A minibinder against competence protein ComK

The target is competence protein ComK from Heyndrickxia: MIKEVDYTISSSTMALEPIDKGGFLTKVYDESGIILSTNSPLELLINACDIRDSNYHWRINIVKKTLSFYKKTPLVICPIESIYAFPTTSPQEYHCQWIFPEHIDVYAMKMGRPVIIFDNELEMDLNCQMRILIEQIDRAKKCTTHFRSLLQKSFIHILYRKN

The starting binder has 82 residues: MSERERERERAREELLRLLREAGRGATSITSPEELAEYSEDERRVIQFFRELHGPPEKPSEAGKEKFRRALEKLREFQERFR

This is the structural model for those sequences.
């Protein structure tokens, strides 16, 4: 377990879990392992948008406007880096977890609760019903598909030029 | 993977990084006359970043110039890997 005061969301970030332990506010599931941060999940997400010269609220609003996902809206952090996240509950709720769908290997029910297994085999217990998880994964997939298509159309001469 | 293909992939990643870092500057290209100076490929990249970042509170000439430099690298990439 790595403890870090200045964790920055990156393409290696797999999930954010709110905690209240020893001054730490987020348990970060990272490809490198578990990292504890003194920033809340929302603070980490806001900073992730800020360092990319953007705004968390704008990024939420473009998803609402283009895809009509008005509640528990997925966040597009960066289409170029393929960094997206979806919440398990309302973002205003203390217990809201954030999942980065690119890192999900499989999900299942264990002991009556949904569990996500990430590509690096770390497991995370979720605080939402399986029905909600399935809906949010589907919404996040539609979100990633939309912004990948936009990226493809805009950058086709860079991304898809072969040989 | 050939050496040419590795070189292309490396250059592509660097170009995408430069465009990502400078992309906010695209929002300072505001007039139709100015947009007409860019190629169709460049206008599509400009539009992507304008949509992604939203309208600027204040246009930035420094930001616009940084973005123009990134677009110059795009042109160089296209010529090099034609």
């Amino acid at each position: 377990m790595i403890k870090e005061v200045d964790y920055t969301i990156s393409s290696s970030t797999m999930a954010l879990e709110p905690i209240d332990k020893g001054g730490f506010l987020t348990k970060v599931y990272d490809e490198s392992g578990i990292i504890l941060s003194t920033n809340s999940p929302l603070e980490l997400l806001i900073n992730a948008c800020d360092i990319r010269d953007s705004n968390y609220h704008w990024r939420i609003n473009i998803v609402k406007k283009t895809l009509s996902f008005y509640k528990k809206t997925p966040l597009v952090i960066c289409p170029i880096e393929s960094i997206y996240a979806f919440p398990t509950t309302s973002p205003q709720e203390y217990h809201c977890q954030w999942i980065f769908p690119e890192h999900i290997d499989v999900y299942a029910m264990k002991m009556g609760r949904p569990v996500i297994i990430f590509d690096n085999e770390l497991e995370m217990d979720l605080n939402c019903q399986m029905r909600i998880l399935i809906e949010q994964i589907d919404r996040a997939k539609k979100c990633t598909t939309h912004f990948r298509s936009l990226l493809q159309k805009s950058f086709i001469h860079i991304l898809y030029r072969k040989n | 993977m050939s050496e040419r293909e590795r070189e292309r992939e490396r250059a592509r990643e660097e170009l995408l990084r430069l465009l990502r870092e400078a992309g906010r500057g695209a929002t300072s290209i505001t007039s139709p006359e100015e947009l007409a100076e860019y190629s169709e490929d460049e206008r599509r990249v400009i539009q992507f970043f304008r949509e992604l970042h939203g309208p600027p509170e204040k246009p930035s000439e420094a930001g616009k110039e940084k973005f123009r430099r990134a677009l110059e690298k795009l042109r160089e990439f296209q010529e090099r890997f034609r």

The site is largely helical. The binder's third helix lays F48, F49 and L52 across a mostly nonpolar surface that includes target P79, I80, L150, L151 and F155, with target W58 and R59 alongside. Its first helix also touches target I80 and F155, and reaches target D53 and L159. All structures, and all judgments of whether a mutation strengthens, weakens or preserves binding, are computed rather than measured. Each step mutates the template, meaning the best binder so far.

The first step is F48L, at a ring that rests against target P79, I80, L150, L151, S154 and F155. Per the model, it probably lowers affinity. Leucine picks up target F147 but gives up I80, S154 and F155, and the binder shifts, losing first-helix contacts as well. The patch seems to need a broader nonpolar side chain.

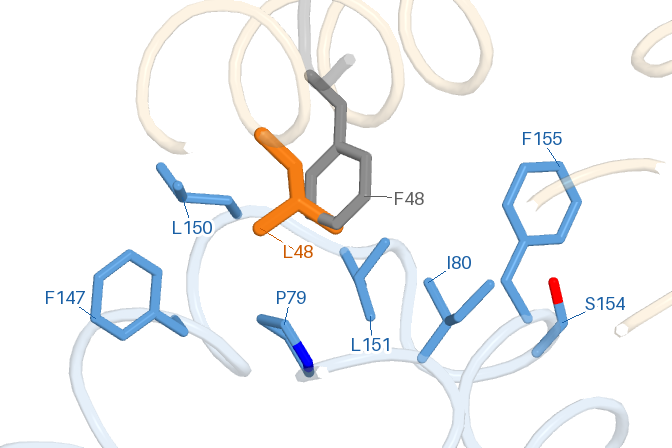
F48L, with the old side chain gray, the new one orange, and target residues including P79, L150 and F155 blue. Only one of the repeated predictions is pictured each time, with dashes for its possible hydrogen bonds; the discussion ignores those that don't recur across predictions.

Q78F changes a fourth-helix glutamine with no steady target contact. This binder is predicted to bind more weakly than the template. The ring reaches target L159, but the pose moves and binder L16 loses target F155 and L159. The new contact may come at the expense of existing packing.

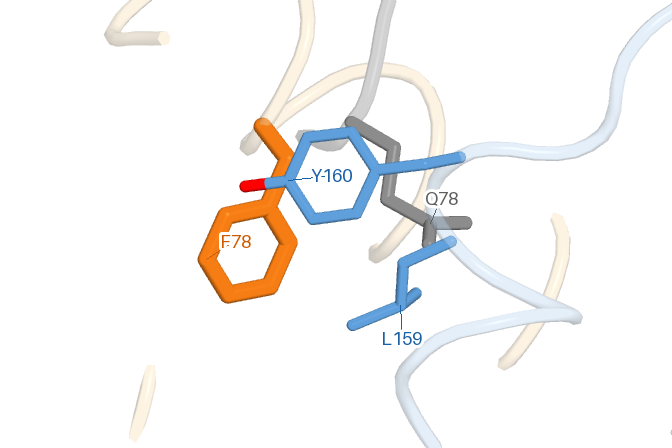
Q78F near target L159 and Y160, with the old binder laid onto the new pose.

H53L replaces a third-helix histidine that only grazes target R52, D53, S54, W58 and R59. It likely disfavors complex formation in the model. Leucine settles against target S54, and a shift in pose takes binder L16 and L19 off target F155. An aliphatic group may be a poor match for this polar edge.

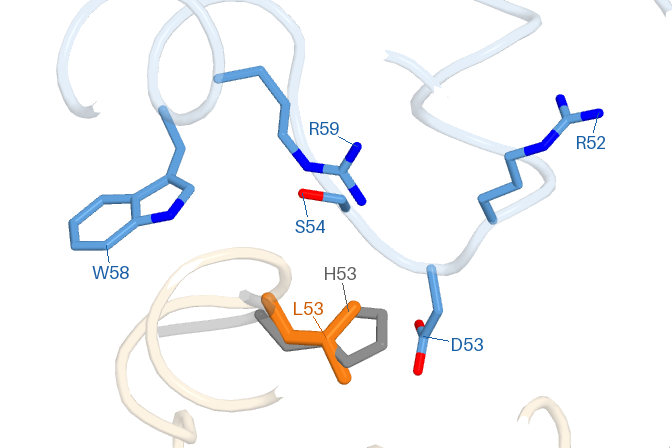
H53L beside target R52, D53, S54, W58 and R59.

V45I enlarges a third-helix valine lying against target F155. Per the model, it probably leaves affinity about the same. Isoleucine keeps that contact and adds target S154, apparently too small a change to matter.

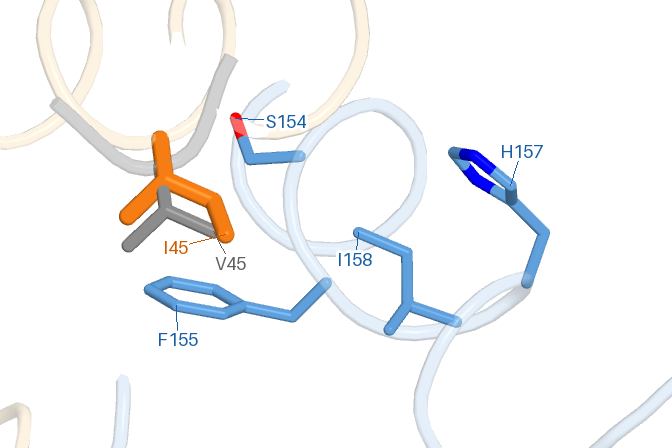
V45I with target S154, F155, H157 and I158.

R8Q removes a first-helix arginine that hydrogen-bonds to the backbone of target R161. This binder is expected to bind about as strongly as the template. Glutamine merely brushes target L159, so the lost bond probably contributes little.

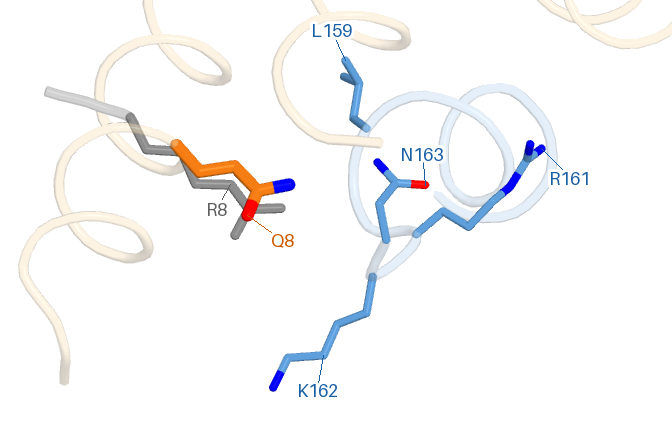
R8Q with target L159, R161, K162 and N163.

R82M alters the binder's last residue, which lightly touches target R161 and N163. The prediction is that it leaves complex formation unaffected. Methionine lies against target R161, but a contact between chain ends may be too mobile to add much.

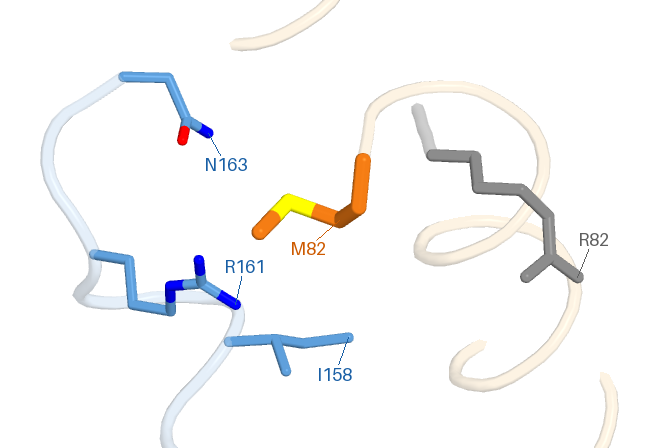
R82M near target I158, R161 and N163, with the old binder laid onto the new pose.

Q78R returns to the glutamine that lacks a steady partner. Per the model, affinity probably does not change. Arginine finds no lasting contact either, and presumably stays in solvent. The starting binder remains the template.

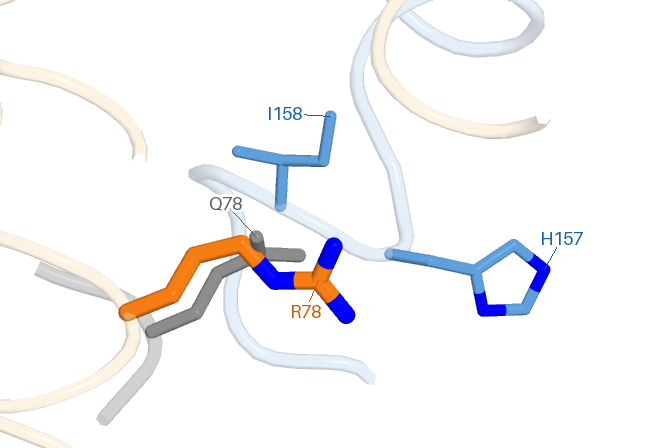
Q78R near target H157 and I158.

E51K reverses the charge of a third-helix residue resting on target L150. This binder is predicted to bind more strongly, and it becomes the template. Lysine retains that contact, and its backbone now hydrogen-bonds to target W58. Because that bond does not use the side chain, the benefit may reflect a subtle reseating of the helix or a better-suited charge.

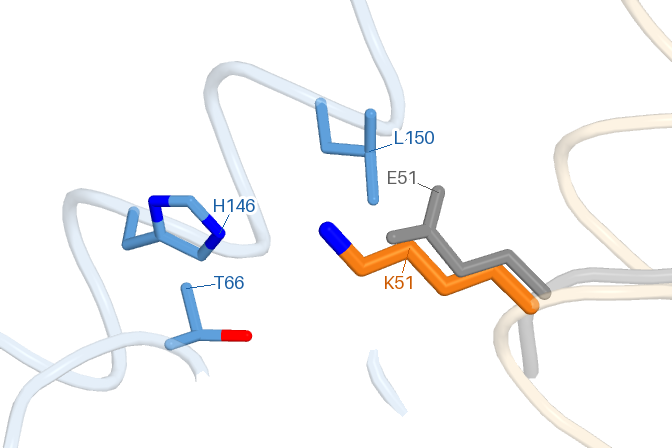
E51K with target T66, H146 and L150.

H53L is now made on the E51K template, where the histidine hydrogen-bonds to the backbone of target D53. As modelled, it likely disfavors complex formation. Leucine touches target S54 but cannot supply the bond, and binder R20 loses target C78 and I80. The position appears to want a hydrogen-bonding side chain.

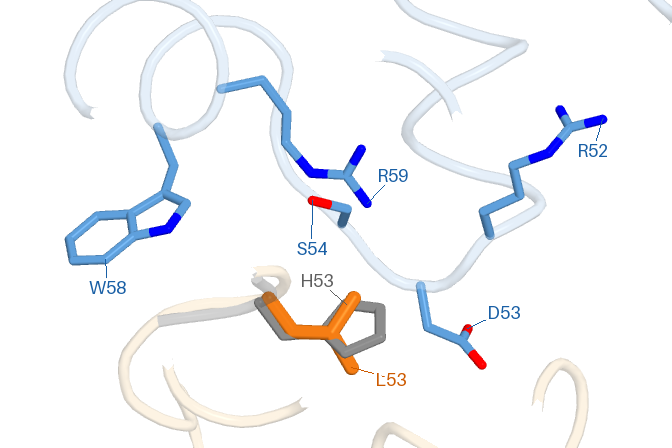
H53L among target R52, D53, S54, W58 and R59.

Q78F, on this template, replaces a glutamine that just skims target H157 and I158. Per the model, it probably lowers affinity sharply. The ring again meets target L159, while binder R12 and L16 both lose that residue and L16 also leaves target F155. A new salt bridge from binder R24 to target D53 does not compensate. The ring plausibly competes with the first helix for target L159.

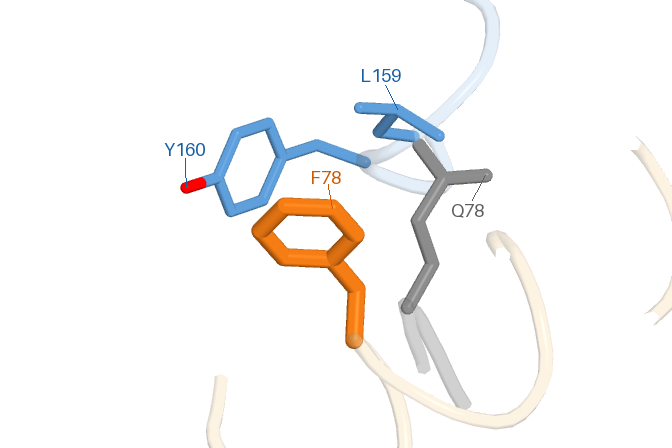
Q78F beside target L159 and Y160, with the old binder laid onto the new pose.

L15A trims a first-helix leucine in contact with target L159. This binder is computed to bind more weakly than the template. Alanine still touches that residue, but binder L19 loses target F155 and binder R20 loses target C78. The leucine's bulk may help seat the rest of the helix.

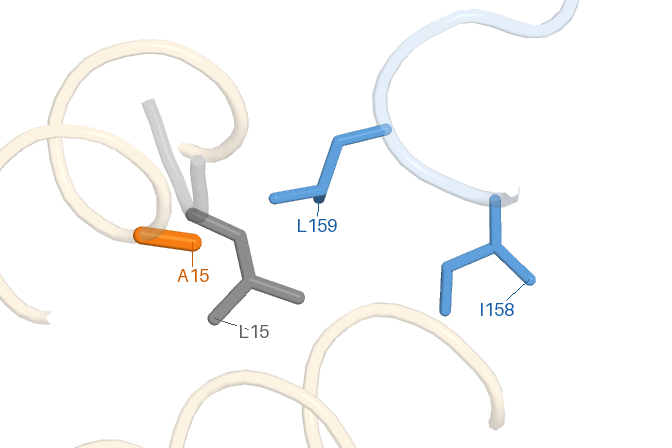
L15A with target I158 and L159.

L52A shortens a leucine that nestles against target R59 and P79 while its backbone hydrogen-bonds to target W58 and R59. In the model, it likely disfavors complex formation strongly. No reliable bound arrangement emerges, so new contacts cannot be read. Alanine has the same backbone groups, which suggests that side-chain packing is what holds them in position.

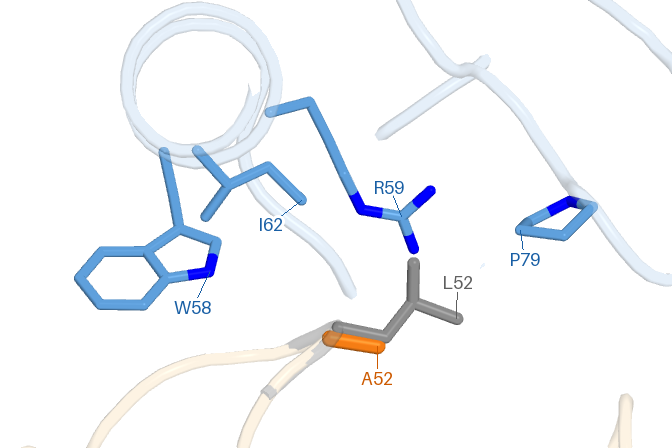
L52A laid onto the earlier design's pose, with target W58, R59, I62 and P79.

P32E changes a second-helix proline that has no stable contact with the target. Per the model, it probably does not alter affinity. Glutamate also stays clear of the interface, and a new contact between binder D41 and target H157 brings no evident benefit.

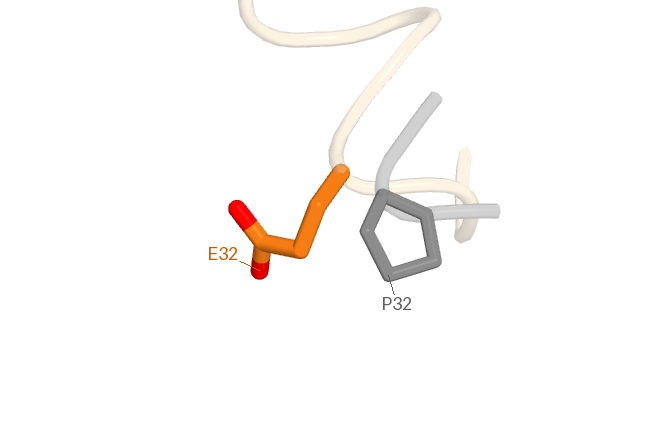
P32E, with no target residue close enough to be drawn.

F48K puts a charge in place of the ring covering target P79, L150, L151, S154 and F155. This binder is predicted to bind far more weakly than the template, and it cannot be placed on the target with confidence. Losing the ring and burying a charge in a nonpolar patch are probably both costly.

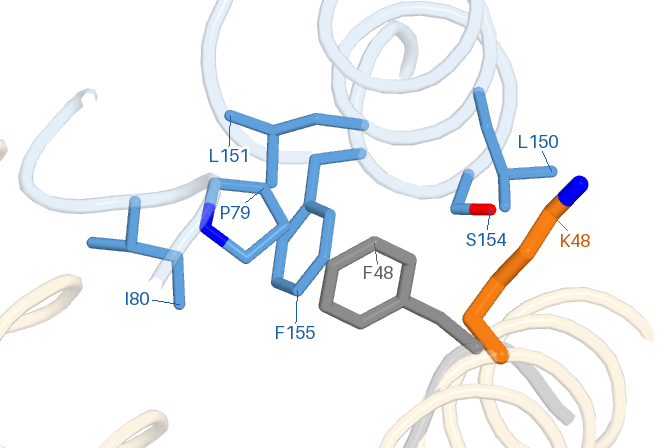
F48K laid onto the earlier design's pose, with target P79, I80, L150, L151, S154 and F155.

H53Y exchanges the histidine bonded to the backbone of target D53. By computation, it likely leaves complex formation unaffected, and the template keeps histidine. Tyrosine bonds to the backbone of target R52 instead and lies against target D53 and S54. Set beside the leucine results, this suggests that either polar ring can serve.

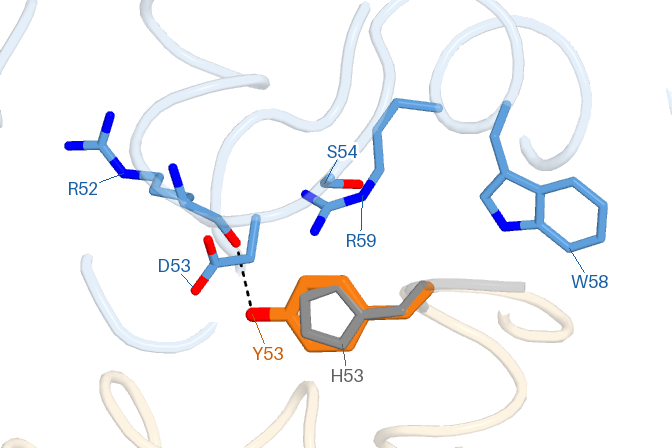
H53Y with target R52, D53, S54, W58 and R59.

V45L replaces the valine that sits against target F155. Per the model, it probably boosts affinity, and it is carried forward. Leucine contacts target S154, which binder F48 relinquishes. Binder L16 and L19 trade target F155 for I156, and binder R8 bonds to the backbone of target I158. Isoleucine is the same size and was neutral, though on the earlier template, so leucine's shape may be what permits this repacking.

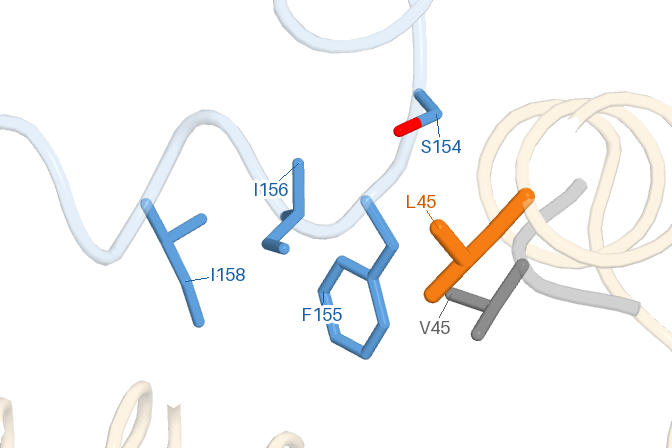
V45L with target S154, F155, I156 and I158.

The best design carries V45L/E51K and is predicted to bind far better than the start: MSERERERERAREELLRLLREAGRGATSITSPEELAEYSEDERRLIQFFRKLHGPPEKPSEAGKEKFRRALEKLREFQERFR

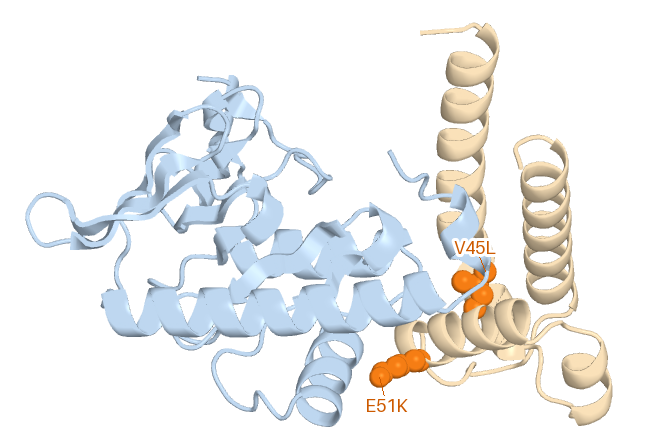
The final complex, with the target pale blue, the binder pale orange, and the V45L/E51K side chains as orange spheres.

In this confidently modelled interface, binder K51 also hydrogen-bonds to target T66 and H146. Target F155 now lies against binder D41, E42, L74, R75 and Q78, drawing the fourth helix further into the site.

The predictions favor a binder anchored by its third helix, with a large aromatic residue at 48 over target P79, L150 and L151, and leucine at 52 against target R59 and P79. They prefer leucine at binder position 45, lysine over glutamate at 51, and a hydrogen-bonding ring at 53. On the first helix, they favor keeping the bulk of L15, which joins binder L16 and L19 in covering target I80, I156 and L159. Binder positions 8, 32 and 82 tolerate the mutations tried, and 78 accepts glutamine or arginine. The changes to avoid in the binder are a smaller or charged residue at 48, alanine at 15 or 52, leucine at 53, and phenylalanine at 78, whose added contact appears to displace more useful ones.